# Designing a minibinder for V-type ATP synthase subunit F

The target was V-type ATP synthase subunit F from Bacillota.

Target sequence: MHMKLITDNRELALGSRLSGIQTREVDEHTDLSEEWNMAVEDTDLGVLYLSKHVAEALQEEIDTFRAKHHRPIVVVLPEQKEN

Starting minibinder: SDAREKAEQAVERFVSFKRQRGRSVDEEAVERVLAVLEELAEVIERRFPDEPEVRRRFFGMFFIIFFLAADSEEGVGAVARVAEEMKEALERLQ

In silico complex, binder last:
Amino acid sequence: MHMKLITDNRELALGSRLSGIQTREVDEHTDLSEEWNMAVEDTDLGVLYLSKHVAEALQEEIDTFRAKHHRPIVVVLPEQKEN
Amino acid sequence: SDAREKAEQAVERFVSFKRQRGRSVDEEAVERVLAVLEELAEVIERRFPDEPEVRRRFFGMFFIIFFLAADSEEGVGAVARVAEEMKEALERLQ
């Protein structure tokens, strides 16, 4: 079983990789629906972590997925406030 | 117990990390989150009894989540909510 993170936060991406988690670092040019589809098609994926901005952009996909599937577990992470 | 030790280790990493960055630690918030982590650790140990690498990855992410929560507007409440959502989802997978 794997865990994956999709995030627009570079500090979080670095920390999660150090924790042994496969990480996709995304930006404003990234097709989030495509990243989502690739993640949920991975049958070995048990947990998918999403930073809050990514989850907001994928809210409809997440809600639809949770209604039909129970794996991977989708976890929305809290947003880090700025200085 | 093993669940308590894992939760305490996660909290110790969080406190150490914040102090290395010169930030203060809210002791009251730490206690609230420790209780949630103990519950989550017990669920993870029940769900993945023979997969110590999976359990370690969960606790690694909880260190990061604590760090994010300390800097979030929701604070420790966000960590507790995420942990509860994971607990419910893991129980549903059975």
């Amino acid at each position: 079983m794997h865990m994956k993170l999709i995030t627009d936060n570079r500090e979080l991406a670095l920390g999660s990789r150090l924790s042994g988690i496969q990480t996709r670092e995304v930006d404003e040019h990234t097709d989030l629906s495509e990243e989502w589809n690739m993640a949920v098609e991975d049958t070995d994926l048990g947990v998918l972590y999403l930073s809050k901005h990514v989850a907001e952009a994928l809210q409809e996909e997440i809600d639809t997925f949770r209604a039909k599937h129970h794996r991977p577990i989708v976890v929305v992470l809290p947003e880090q406030k700025e200085n | 117990s093993d669940a308590r030790e894992k939760a305490e280790q996660a909290v110790e990493r969080f406190v150490s990390f914040k102090r290395q960055r010169g930030r203060s630690v809210d002791e009251e918030a730490v206690e609230r989150v420790l209780a949630v982590l103990e519950e989550l650790a017990e669920v993870i140990e029940r769900r993945f009894p023979d997969e110590p690498e999976v359990r370690r990855r969960f606790f690694g992410m909880f260190f990061i989540i604590f760090f994010l929560a300390a800097d979030s507007e929701e604070g420790v409440g966000a960590v507790a909510r995420v942990a509860e959502e994971m607990k419910e989802a893991l129980e549903r997978l059975q």

All structures and binding outcomes here were predicted by computer, not measured.

## 1. Positions 57 and 58

Changing the binder's arginine 57 and phenylalanine 58 to isoleucine was computed to be strongly unfavorable. Arg57 had hydrogen-bonded to the target's Gly20 backbone, and Phe58 had rested against target Met1, Met3 and Val47. The variant could not be placed reliably, perhaps because isoleucine offers neither arginine's polar reach nor phenylalanine's broad ring.

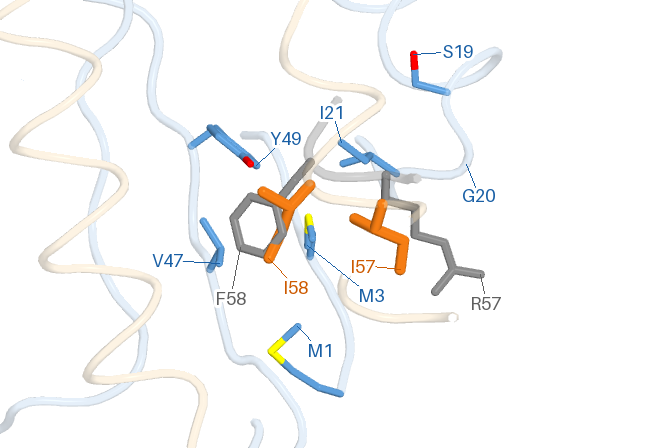
Arg57 and Phe58 to isoleucine, overlaid on the earlier pose near Met1, Met3, Gly20 and Val47, with old side chains gray, new ones orange and target residues blue. Here and below, any dashes link polar atoms that lie close in one sampled model; only those that persist from model to model count as bonds in the text.

## 2. Position 89

Changing alanine 89 to glycine increased predicted affinity. Alanine's methyl group in helix 4 had touched the target's Ile73, which glycine only grazed. The contacts did not explain the gain, but this design became the reference.

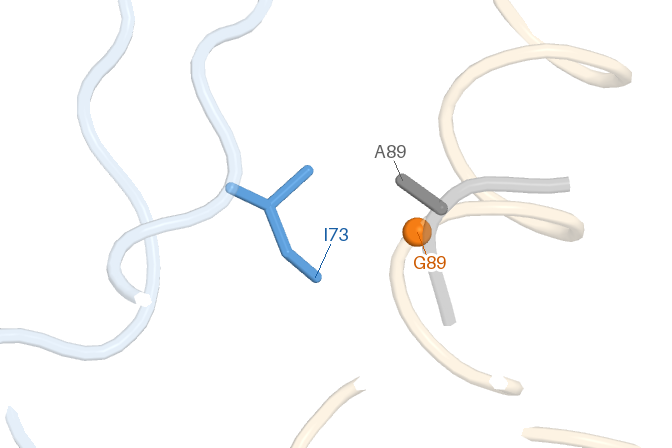
Ala89 to glycine, beside target Ile73.

## 3. Positions 61 and 93

Methionine 61 to isoleucine, with leucine 93 to tyrosine, was expected to hurt. Position 61 still met the target's Tyr49 but no longer its Ile21, while position 93 traded target Ile73 for Gly46. Either lost hydrophobic contact could have mattered.

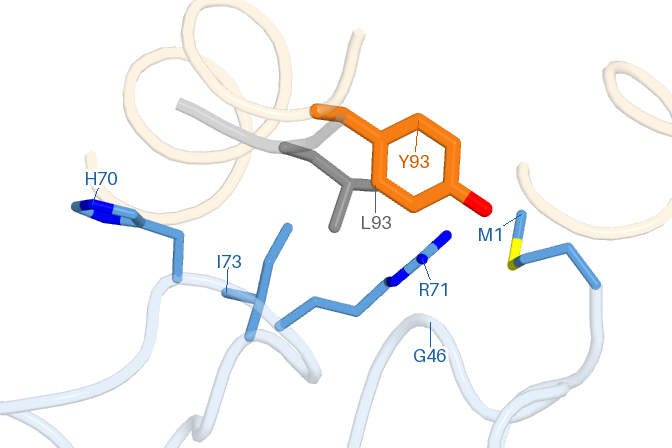
Leu93 to tyrosine, near target Gly46, Arg71 and Ile73.

## 4. Positions 57 and 61

Predicted affinity fell sharply with arginine 57 to threonine and methionine 61 to leucine. Both original residues had touched the target's Ile21 from helix 3, and no dependable binding arrangement emerged without them. Threonine was probably too short to replace arginine's bond to target Gly20, though leucine may also have contributed.

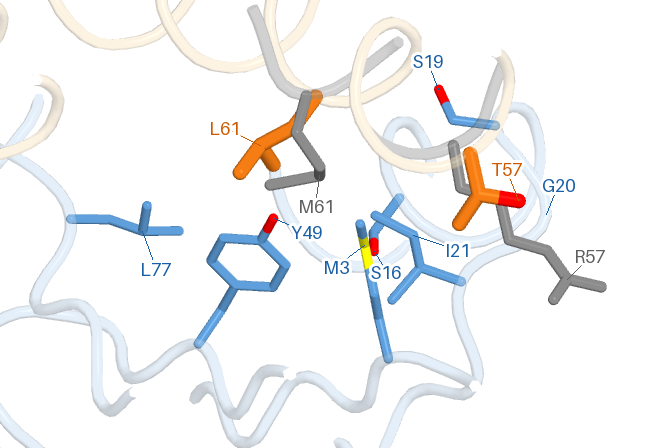
Arg57 to threonine and Met61 to leucine, near target Gly20, Ile21 and Tyr49.

## 5. Position 61

On its own, methionine 61 to phenylalanine was predicted to be harmful. The ring kept the target's Ile21 and Tyr49 and reached its Ser16 and Leu77, but the binder's Ile64 and Ile65 lost those same new partners. The bulkier residue seemed to take over its neighbors' contacts.

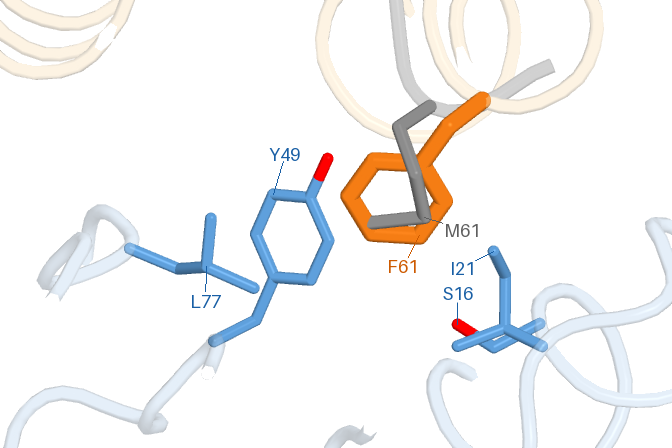
Met61 to phenylalanine, among target Ser16, Ile21, Tyr49 and Leu77.

## 6. Positions 69 and 90

Alanine 69 to valine, paired with leucine 90 to lysine, was expected to hurt badly. Ala69 had only brushed the target's Pro78, whereas Leu90 had leaned on target Ile73. The variant's placement was uncertain. Putting a charge against that hydrophobic side chain was a plausible cause, but valine's effect could not be separated.

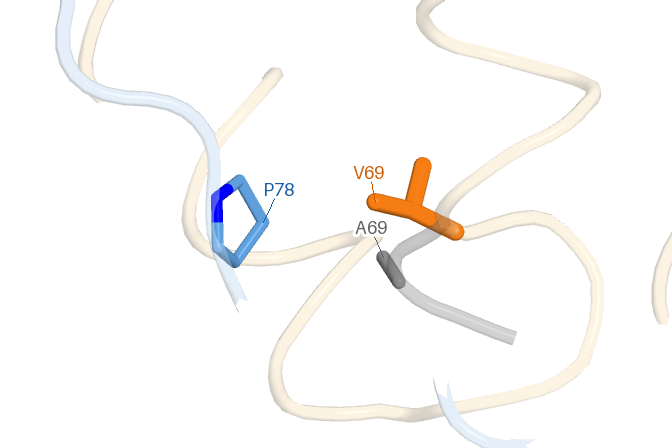
Ala69 to valine, beside target Pro78.

## 7. Positions 48 and 74

Phenylalanine 48 to methionine and glutamate 74 to leucine brought a large decrease in predicted affinity. Both positions lay in binder loops, where Phe48 had touched the target's Met1 and Glu74 had no consistent partner. With no trustworthy complex to inspect, the missing ring was only a suspect.

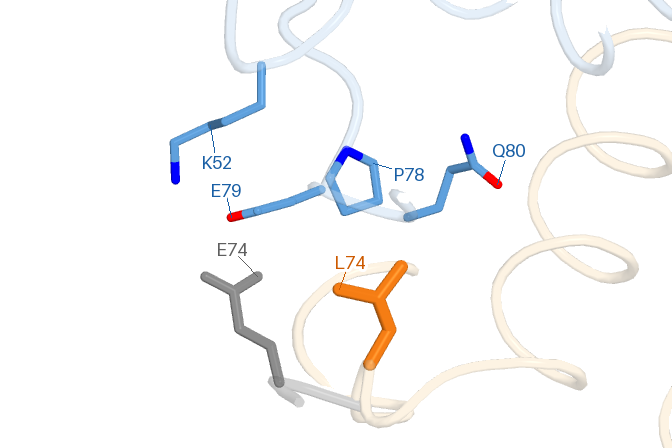
Glu74 to leucine, near target Lys52, Pro78, Glu79 and Gln80.

## 8. Positions 68 and 71

Leucine 68 to isoleucine, with aspartate 71 to asparagine, was computed to be unfavorable. Ile68 held on to the target's Leu77 and Pro78 but let go of its Leu12 and Gln80. Asn71 also lost target Gln80, while keeping the backbone hydrogen bond to target Lys81. Thinner contact around Gln80 may have contributed.

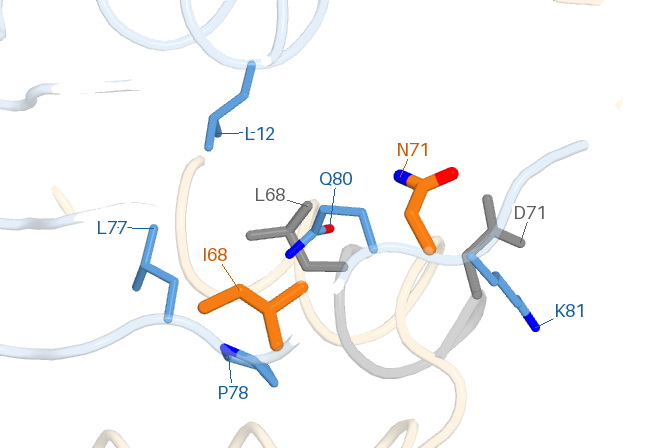
Leu68 to isoleucine and Asp71 to asparagine, near target Leu12, Pro78, Gln80 and Lys81.

## 9. Positions 68 and 94

Predicted affinity decreased with leucine 68 to glutamine and glutamine 94 to methionine. Gln68 retained only the target's Leu12, giving up its Leu77, Pro78 and Gln80, and neither residue at position 94 made lasting contact. A polar amide probably suited the greasy Leu77 and Pro78 surface poorly.

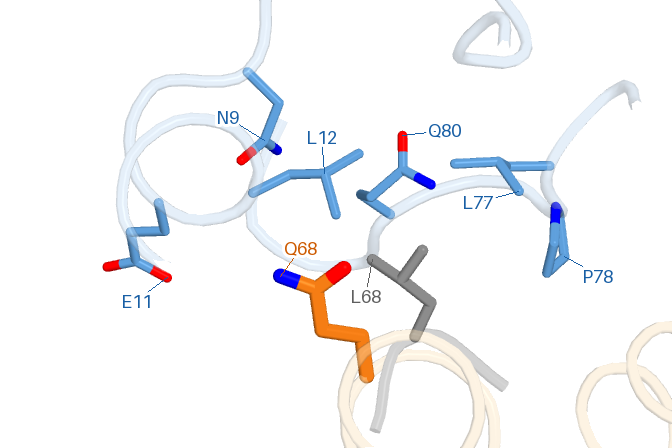
Leu68 to glutamine, near target Leu12, Leu77, Pro78 and Gln80.

## 10. Positions 61 and 86

Methionine 61 to threonine, together with methionine 86 to leucine, was predicted to be helpful. Thr61 kept the target's Ile21 and Tyr49, added its Met3 and formed a hydrogen bond with Tyr49. Leu86 stayed on target Val75 and exchanged Tyr49 for Val47.

The binder also shifted, and its Phe17 and Arg21 gained contact with the target's Glu11, the latter through a salt bridge. A small hydroxyl-bearing residue plausibly suited the tyrosine, although neither substitution could take sole credit. Both entered the reference.

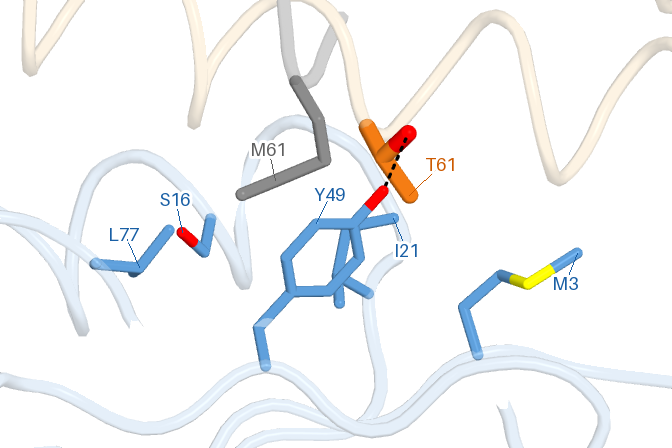
Met61 to threonine, near target Met3, Ile21 and Tyr49.

## 11. Positions 48 and 61

Combining phenylalanine 48 to tyrosine with threonine 61 to leucine was predicted to be very harmful. Tyr48 still touched the target's Met1, but leucine, lacking a hydroxyl, could not keep the hydrogen bond to target Tyr49. The binder's Phe17 and Arg21 also lost target Glu11, suggesting that the previous gains had come undone.

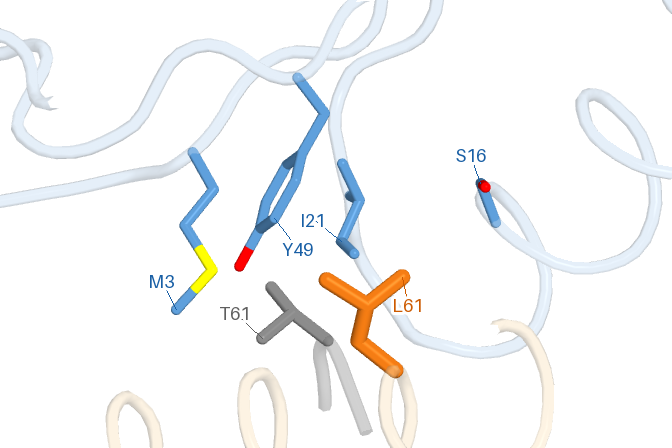
Thr61 to leucine, near target Met3, Ile21 and Tyr49.

## 12. Positions 48 and 58

Phenylalanine 48 to methionine and phenylalanine 58 to tryptophan were computed to be highly unfavorable together. Met48 lost the target's Met1, which Trp58 picked up alongside target Met3 and Val47. The binder's Val54 and Arg57 lost Met1 too, so the larger ring may have crowded this corner, or the missing Phe48 ring may have loosened it.

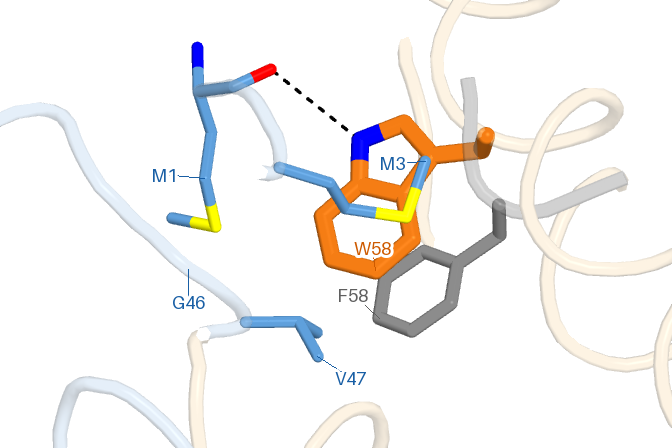
Phe58 to tryptophan, among target Met1, Met3 and Val47.

## 13. Positions 57 and 93

Arginine 57 to lysine, with leucine 93 to tyrosine, lowered predicted affinity. Lysine preserved the hydrogen bond that Arg57 by then made to the target's Met1 backbone, but lost its His2 and Met3. Tyr93 swapped target Met1 for Gly46. Both substitutions thus reduced contact with the start of the target chain, a possible source of the decline.

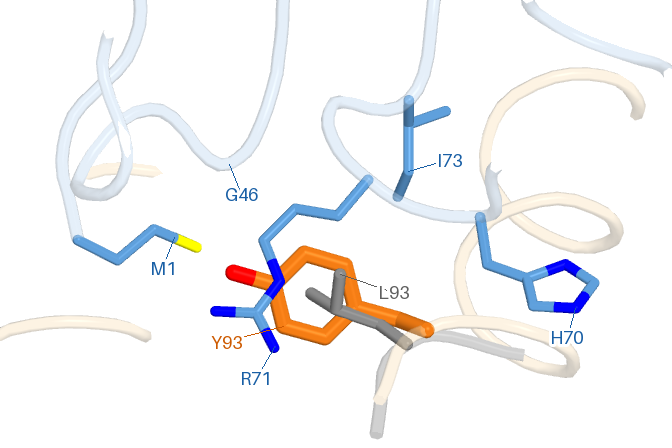
Leu93 to tyrosine, near target Met1, Gly46, Arg71 and Ile73.

## 14. Positions 68 and 93

Leucine 68 to isoleucine, with leucine 93 to methionine, was expected to help. Ile68 matched leucine's contacts with the target's Leu77 and Pro78. Met93 kept target Met1 and Ile73 while releasing Arg71. Elsewhere, the binder's Phe17 reached target Leu18, and its Asp71 regained the backbone bond to target Lys81.

Flexible methionine may have fitted better at the end of helix 4. Ile68 had also appeared in design 8, with the opposite outcome, so its value may depend on context. The pair was carried into the reference.

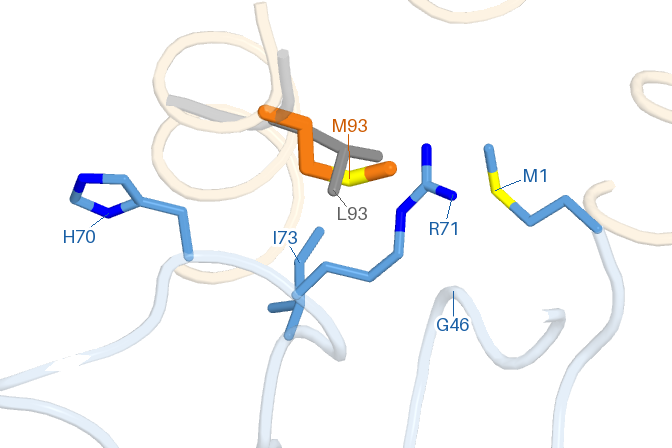
Leu93 to methionine, near target Met1, Arg71 and Ile73.

## 15. Positions 32 and 61

Arginine 32 to lysine and threonine 61 to phenylalanine were predicted to be harmful. Position 32 stayed out of the interface. Phe61 spread across the target's Leu12, Ser16, Ile21, Tyr49 and Leu77 but gave up the Tyr49 hydrogen bond, and the binder's Phe17 left target Glu11, Leu14 and Gly15. Wider local contact apparently did not repay those losses.

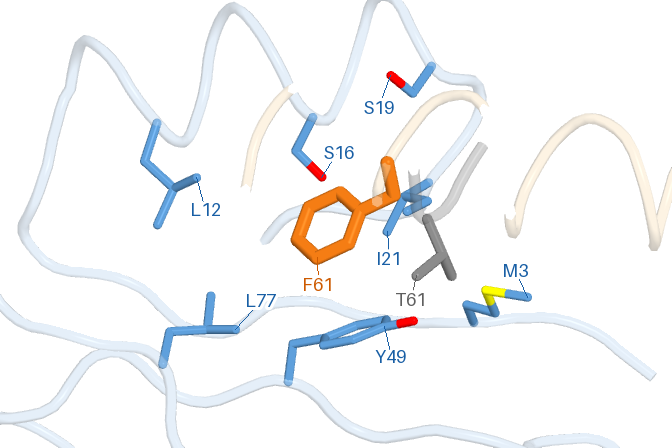
Thr61 to phenylalanine, among target Leu12, Ser16, Ile21, Tyr49 and Leu77.

## 16. Positions 61 and 85

With threonine 61 to phenylalanine and glutamate 85 to glutamine, predicted affinity decreased. Glu85 had only skimmed the target, whereas Gln85 hydrogen-bonded to its Arg66 and Val76 backbone. Phe61 touched target Tyr49 without threonine's hydrogen bond. Given designs 5 and 15, the ring was the likelier liability.

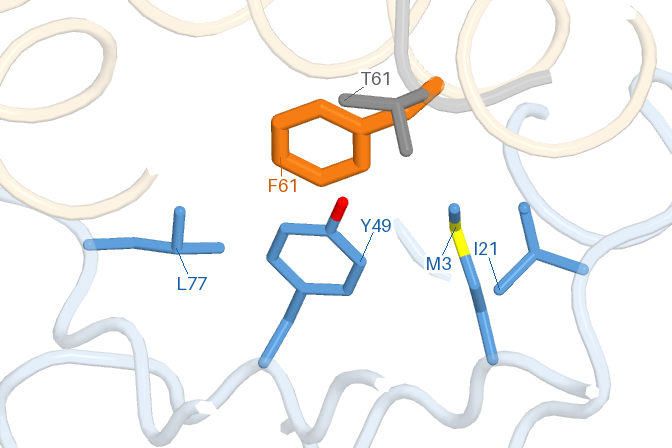
Thr61 to phenylalanine, near target Ile21, Tyr49 and Leu77.

## 17. Position 69

Alanine 69 to phenylalanine was computed to be unfavorable. Alanine had made no persistent contact, while the ring reached the target's Leu12 and the stretch from Leu77 to Gln80. The binder shifted, however, and its Phe17 lost target Glu11, Leu14 and Gly15. The added bulk appeared to pry helix 1 away.

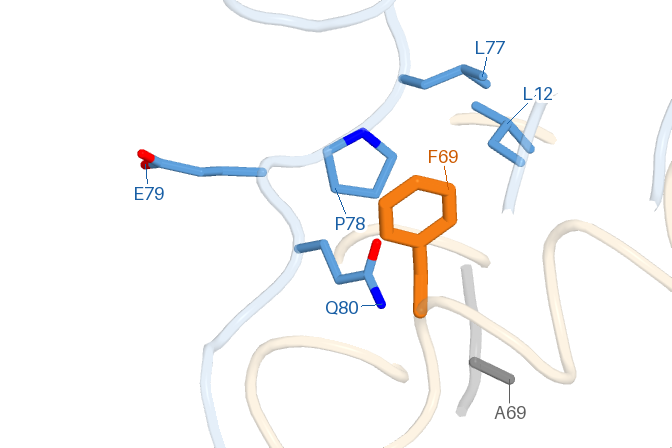
Ala69 to phenylalanine, near target Leu12, Leu77, Pro78 and Gln80.

## What the predictions favored

Design 14 was the best overall, with a confidently modelled interface and much higher predicted affinity than the start. It carried Thr61, Ile68, Leu86, Gly89 and Met93.

Final minibinder: SDAREKAEQAVERFVSFKRQRGRSVDEEAVERVLAVLEELAEVIERRFPDEPEVRRRFFGTFFIIFFIAADSEEGVGAVARVAEELKEGLERMQ

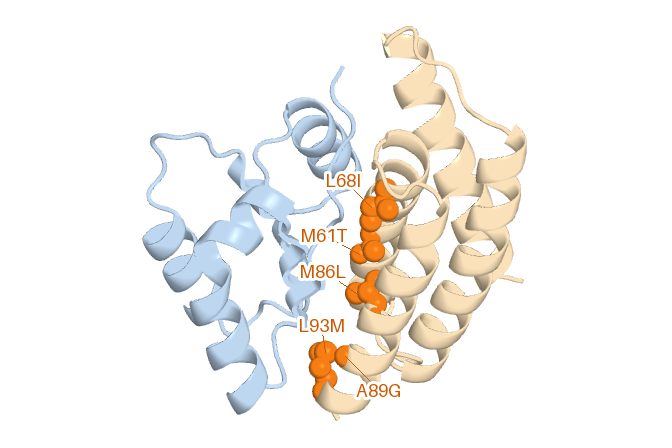
The final complex, with the target pale blue, the binder pale orange and side chains that differ from the start as orange spheres.

The predictions favored a largely hydrophobic binder face. Phe48 and Phe58 covered the target's Met1, with Phe58 extending to its Met3 and Val47. Leu86, Leu90 and Met93 lay over target Val47, Val75 and Ile73, and aliphatic Ile68 met target Leu77 and Pro78. Binder Phe17, Phe63 and Phe67, never substituted, lined the target helix around Leu12 and Gly15.

Polar contacts completed the fit. The preferred design had small Thr61 bonding to target Tyr49, long Arg57 reaching the target's Met1 backbone, and Lys18 and Arg23 forming salt bridges with target Glu11.

The clearest things to avoid were phenylalanine at binder positions 61 and 69, each computed to be unfavorable alone. Evidence from paired substitutions also argued against leucine at 61, glutamine at 68, lysine at 90, tyrosine at 93, and replacing Phe48, Arg57 or Phe58. Overall, the predictions favored side chains sized to leave the rest of the interface seated.